Engineer: The target is an HTH araC/xylS-type domain-containing protein from Paenibacillus.

Target sequence: MASIAERIGISPAYLSSVFSQREQEGYIKFLTRIRMEQAAKLLKQSPKQKIYDIAVKVGYISSKHFSHVFKQHYGVPPGEYQEQ

Starting minibinder sequence: SEALDAGANVAYNLALDNPELAEAILRGLVREYGARRMRRKLEELRREAGESHLSERMRIFFRIFERVVREAEQ

Analyst: All structures and outcomes here are computed predictions, so real binding may differ.

Engineer: Round 1 makes N9Q in the binder's first helix. What happens?

Analyst: Predicted affinity is lower, and the starting design remains the incumbent. Glutamine lengthens the amide side chain by one carbon, but neither version can be placed reliably on the target, so contacts cannot explain the drop.

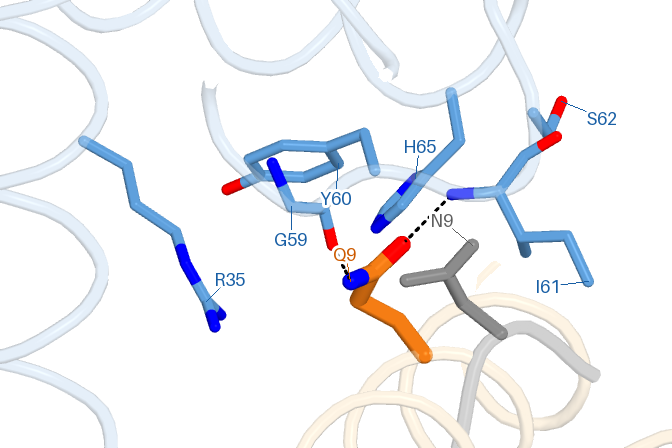
N9Q with target R35, G59, Y60, I61 and H65; close-ups show the old side chain in gray, the new one in orange and target residues in blue. Each close-up shows one of several predicted models, with close polar atoms joined by dashes; the text goes by what most predictions agree on, which may be fewer bonds.

Engineer: How does I25E, in helix 2, fare in round 2?

Analyst: It is predicted to be strongly advantageous, and this design becomes the incumbent. The binder now adopts a defined pose, although its E25 makes no consistent contact with the target. Replacing a hydrophobic side chain with a charged one may act indirectly, perhaps by changing how the helices arrange themselves.

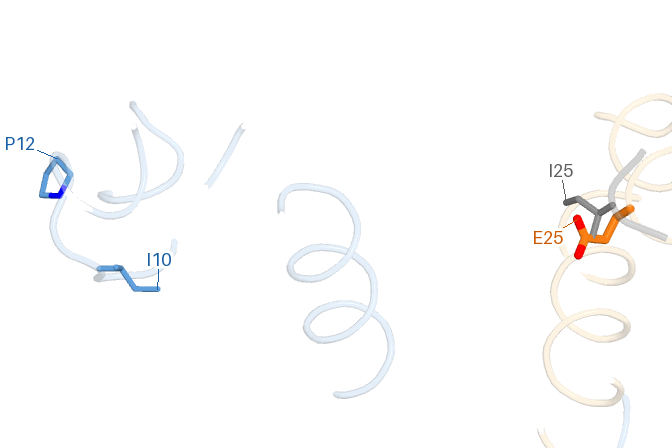
I25E, shown with target I10 and P12.

Engineer: Round 3 adds E2F at the start of helix 1. What is the result?

Analyst: Predicted affinity is higher, so F2 is carried forward. The glutamate only grazes target H68, whereas the phenylalanine rests against target H65, H68 and V69. The aromatic ring probably helps by covering more of that helix's surface.

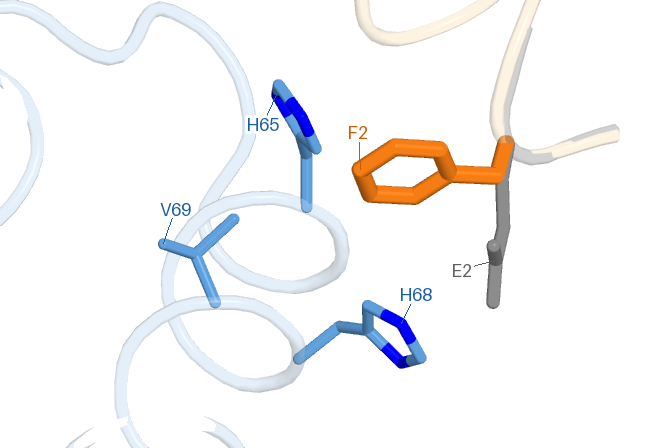
E2F beside target H65, H68 and V69, with the old binder laid onto the new pose.

Engineer: What about round 4, which pairs N9Q with N13D in helix 1?

Analyst: The pair is predicted to be advantageous, and both are kept. Like the asparagine before it, binder Q9 hydrogen bonds to the backbone of target G59 and I61 and lies against target Y60 and H65. Binder N13 hydrogen bonds to target R35 and the G59 backbone, while D13 forms a salt bridge with that arginine.

The pose also shifts: binder E48 meets target S62, binder Y12 leaves target G59 and Y60, and binder M58 leaves target Y52. The new charge pair is a plausible reason for the gain, but neither mutation is isolated here.

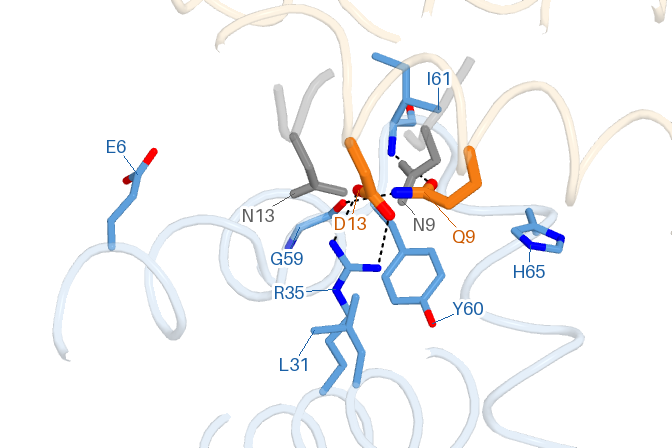
N9Q and N13D with target R35, G59, Y60, I61 and H65.

Engineer: Round 5 changes helix 1 with F2T, Q9M, Y12W and D13Q. How does it compare?

Analyst: Predicted affinity is far lower, and the incumbent stays. No dependable pose remains. Methionine lacks the amide that binder Q9 offers the target backbone, and glutamine lacks the charge that binder D13 offers target R35. The ring against target H65 and H68 also goes, and the one against target I61 grows. Any of these could contribute.

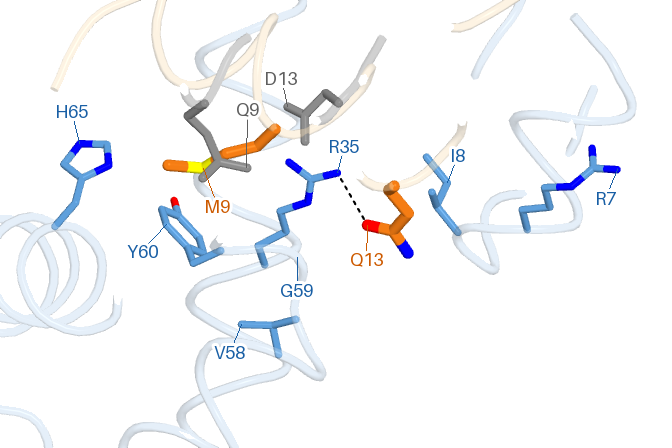
Q9M and D13Q with target R35, G59, Y60 and H65.

Engineer: Round 6 tries N18K, in the loop after helix 1. What does that do?

Analyst: It is predicted to be tolerated, with essentially no change, so the incumbent keeps N18. The asparagine sits against target A13, which the lysine only brushes. That contact seems to matter little.

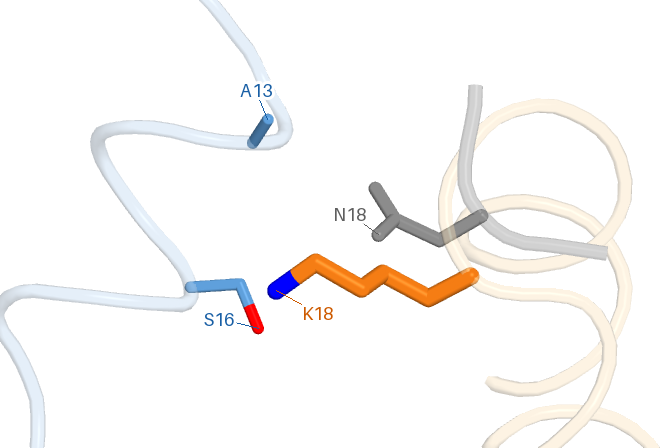
N18K with target A13 and S16.

Engineer: In round 7, F2E and Q9N restore two starting residues, alongside L45Y and A49V in helix 3. What follows?

Analyst: Predicted affinity is about the same, and none is adopted. Binder E2 gives up the ring's contact with target H65 but touches and hydrogen bonds to target H68. Binder N9 keeps the bonds to the target backbone. Binder Y45 covers target I61 and S62 as the leucine does, and V49 merely skims target Y52 and I61.

The pose moves, bringing binder V10 against target F19, Y27 and I28, while binder E48 loses target Y52 and S63 and binder M58 loses target V56. Gains and losses may cancel, and in this combination F2 and Q9 appear replaceable.

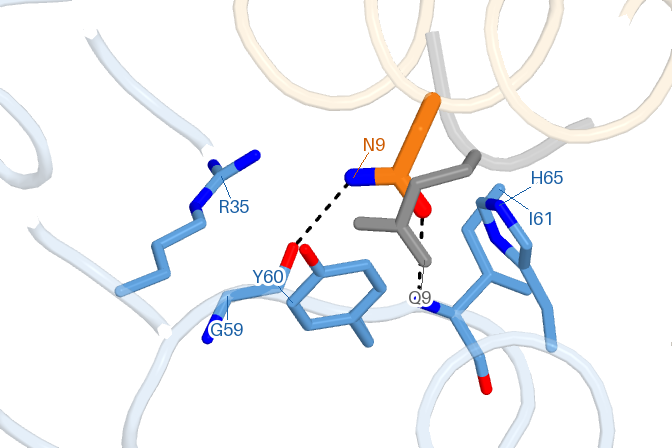
Q9N with target R35, G59, Y60, I61 and H65.

Engineer: Round 8 combines the loop mutations N18H and E51G with L21A and Y33F in helix 2. How do they fare?

Analyst: The set is predicted to be tolerated without any gain, leaving the incumbent in place. Binder H18 retains the contact with target A13, adds one with Y14 and hydrogen bonds to S11. The other three positions have no lasting contact with the target before or after. Extra contacts evidently need not improve a design.

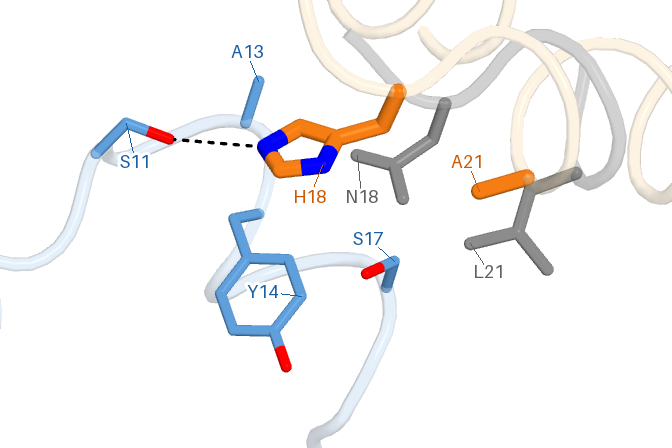
N18H and L21A with target S11, A13, Y14 and S17.

Engineer: And S52R, in the loop after helix 3, for round 9?

Analyst: Predicted affinity is essentially unchanged, so the incumbent stands. The serine has no stable partner, while the arginine lies along target Y52 and forms a salt bridge with target D53. It also approaches target K50, whose like charge may offset the benefit. Elsewhere, binder Y12 regains target Y60, and binder E48 trades packing against target S63 for hydrogen bonds to S62 and the K64 backbone.

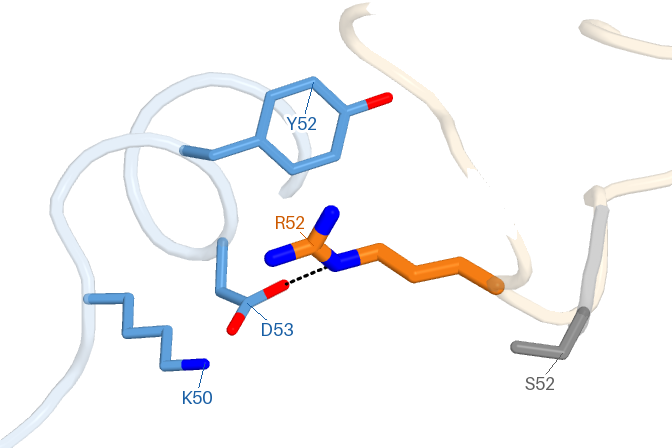
S52R with target K50, Y52 and D53, the old binder laid onto the new pose.

Engineer: Round 10 puts D5T and Q9S into helix 1. What is the effect?

Analyst: Together they are predicted to be severely damaging, and both are dropped. In the incumbent, D5 and Q9 both lean on target H65, but the variant has no reliable placement. Serine may be too short to reach the target backbone at G59 and I61 as either amide does, though D5T could also be responsible.

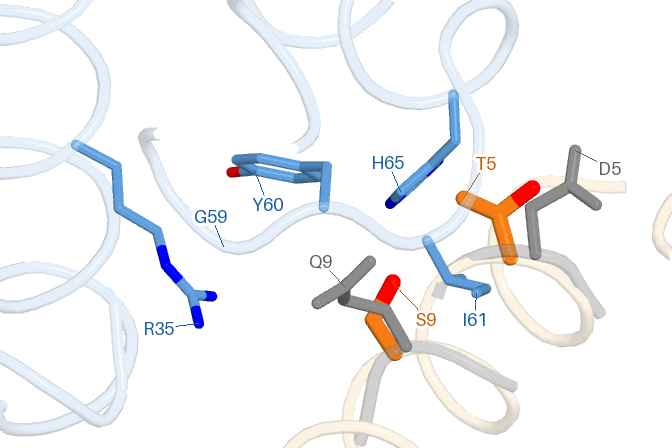
Q9S and D5T with target G59, Y60, I61 and H65, the variant laid onto the earlier design's pose.

Engineer: Round 11 takes D5T with Q9F, A49I and, in helix 4, R57H. Where does that land?

Analyst: Predicted affinity is much lower, so the incumbent holds. The pose is again uncertain. A phenylalanine side chain cannot make the hydrogen bonds of binder Q9, and histidine is a poor substitute for binder R57 in its salt bridge with target E6. Binder A49 has only a glancing contact with target Y52 to lose. Since D5T recurs, position 9 cannot take the blame alone.

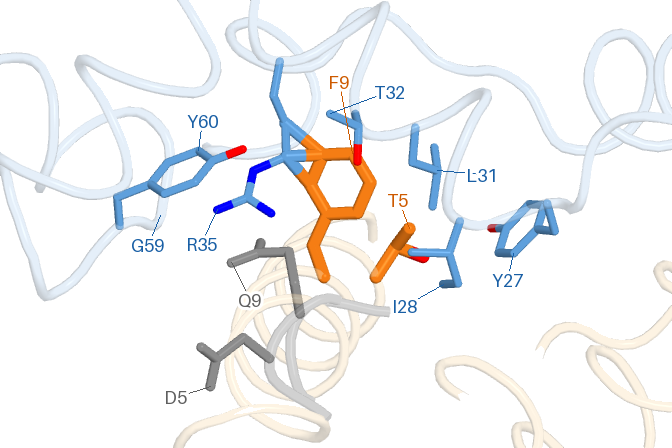
Q9F and D5T with target Y27, I28, L31, R35, G59 and Y60.

Engineer: Round 12 brings A8V in helix 1, K41E in helix 3, S52R in the loop and M58Q in helix 4. What happens?

Analyst: Predicted affinity is higher, and all four enter the incumbent. Binder V8 and E41 lightly touch target I61 and K64 respectively, where their predecessors have no regular contact. Binder R52 again engages target Y52 and D53. At binder position 58, the methionine's packing against target V56 and I61 gives way to a hydrogen bond from glutamine to target Y52.

In addition, binder Y12 reaches target Y60, binder F62 reaches target I61, and binder E48 exchanges packing against target S62 and S63 for a hydrogen bond to S62. S52R alone is neutral, so the gain presumably needs at least one of the other mutations.

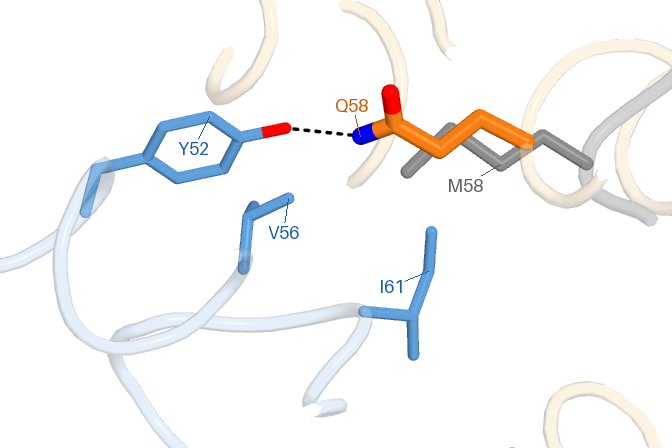
M58Q with target Y52, V56 and I61.

Engineer: What comes of F2R, D13G, L14F and A49S in round 13?

Analyst: They are predicted to be highly damaging and are not kept. Binder R2 stays against target H68 and hydrogen bonds to H68 and Q72. Binder F14 newly grazes target P12, and binder S49 touches target Y52 as faintly as the alanine. Glycine, however, removes the salt bridge to target R35 and may loosen helix 1. Binder E44 also loses its salt bridge with target K64, and binder E48 its bond to target S62. These losses plausibly outweigh the new bonds.

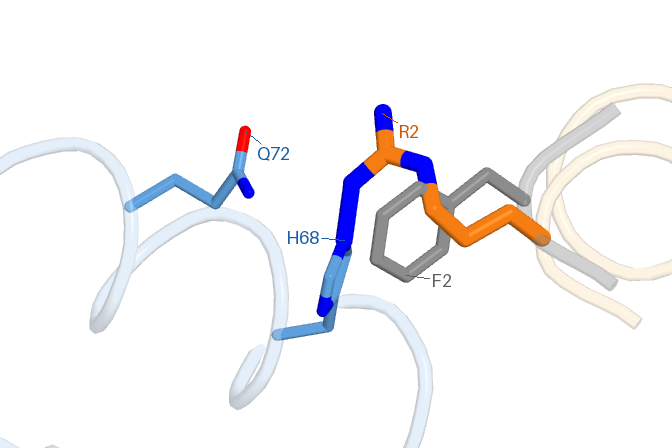
F2R with target H68 and Q72.

Engineer: Round 14 makes just Y12M, in helix 1. How does it do?

Analyst: Predicted affinity is far lower, so the tyrosine stays. Its ring lies across the target loop at G59, Y60 and I61, and with methionine the binder has no trustworthy pose. This single mutation suggests that the loop needs a broad, rigid partner that a flexible chain cannot imitate.

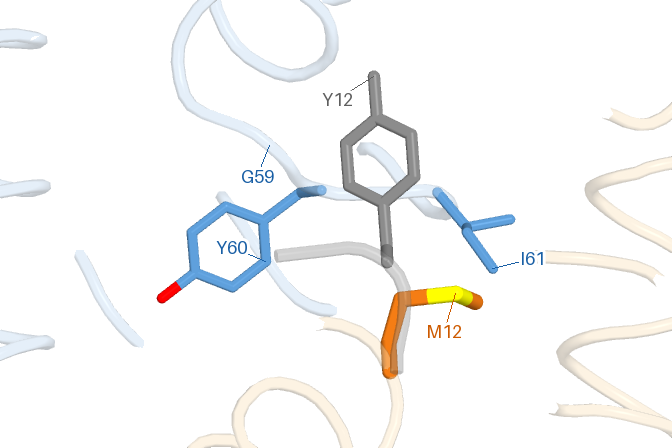
Y12M with target G59, Y60 and I61.

Engineer: Round 15 combines N18H and R52L in the loops, E44K in helix 3 and F62W in helix 4. What is the outcome?

Analyst: This combination is predicted to be very damaging, and the incumbent is unchanged. Binder K44 loses the glutamate's salt bridge with target K64, and binder L52 loses the arginine's hold on target Y52 and D53. Binder W62 still meets target I61, while position 18 has no persistent contact either way. As the pose shifts, binder L45 leaves target I61, and the bonds from binder E48 and Q58 to target S62 and Y52 disappear. The lost charge pairs are likely contributors, though the bulkier tryptophan may also matter.

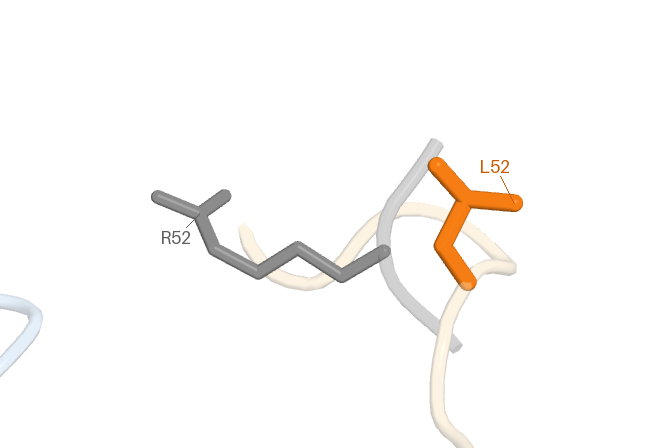
R52L with the old binder laid onto the new pose and no target residue near enough to draw.

Engineer: Round 16 has F2W and D13Q in helix 1, with E44K and E48A in helix 3. How does it compare?

Analyst: Predicted affinity is much lower, and the incumbent remains. The variant cannot be positioned with confidence. It lacks the acidic partners of target R35 and K64, and it enlarges the ring beside target H68. Alanine also cannot reproduce the hydrogen bonds from binder E48 to target S62, S63 and the backbone of S63 and K64. The individual costs cannot be separated.

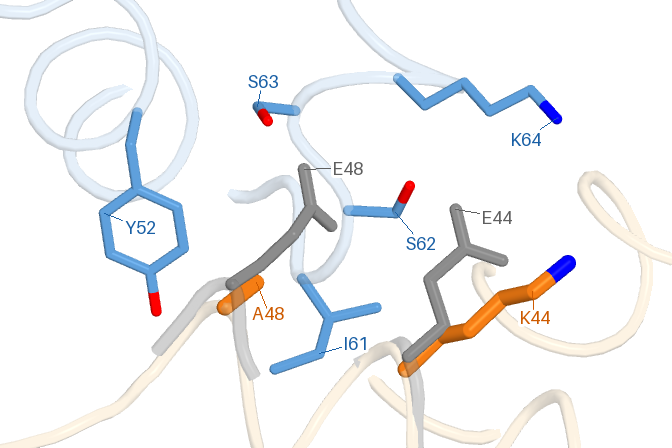
E48A and E44K with target Y52, I61, S62, S63 and K64.

Engineer: Which design is best overall?

Analyst: The one from round 12, which carries E2F, A8V, N9Q, N13D, I25E, K41E, S52R and M58Q. Its predicted affinity is far higher than the starting design's, and its interface is modelled with confidence.

Final sequence: SFALDAGVQVAYDLALDNPELAEAELRGLVREYGARRMRRELEELRREAGERHLSERQRIFFRIFERVVREAEQ

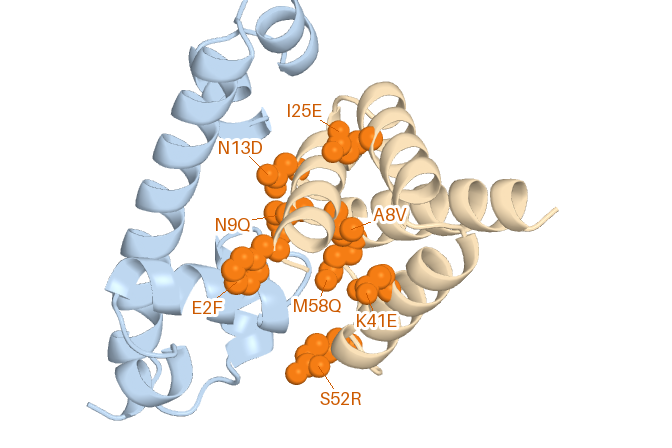
The final complex, with the target in pale blue, the binder in pale orange and side chains that differ from the start as orange spheres.

Engineer: What does this target want from a binder?

Analyst: The predictions favor covering the target loop from G59 to S62. That means tyrosine at binder position 12, an amide at position 9 to bond with the loop's backbone, and hydrophobic binder residues L45, F61 and F62 around target I61. Nearby, binder D5 meets target H65 and binder F2 meets target H68, although glutamate serves at position 2 in one combination.

Around that center, they favor complementary polar groups: binder D13 for target R35, binder E44 for target K64, and binder E48 for target S62 through K64. Binder R52 and Q58 engage target Y52, with the arginine also pairing with target D53, though their benefit appears only within a group of mutations. Binder E25 is strongly favored despite having no lasting target contact.

The predictions argue most directly against methionine at position 12. Less directly, since those mutations come in groups, they argue against threonine at position 5, losing the amide at position 9, and removing or reversing the negative charges at positions 13, 44 and 48.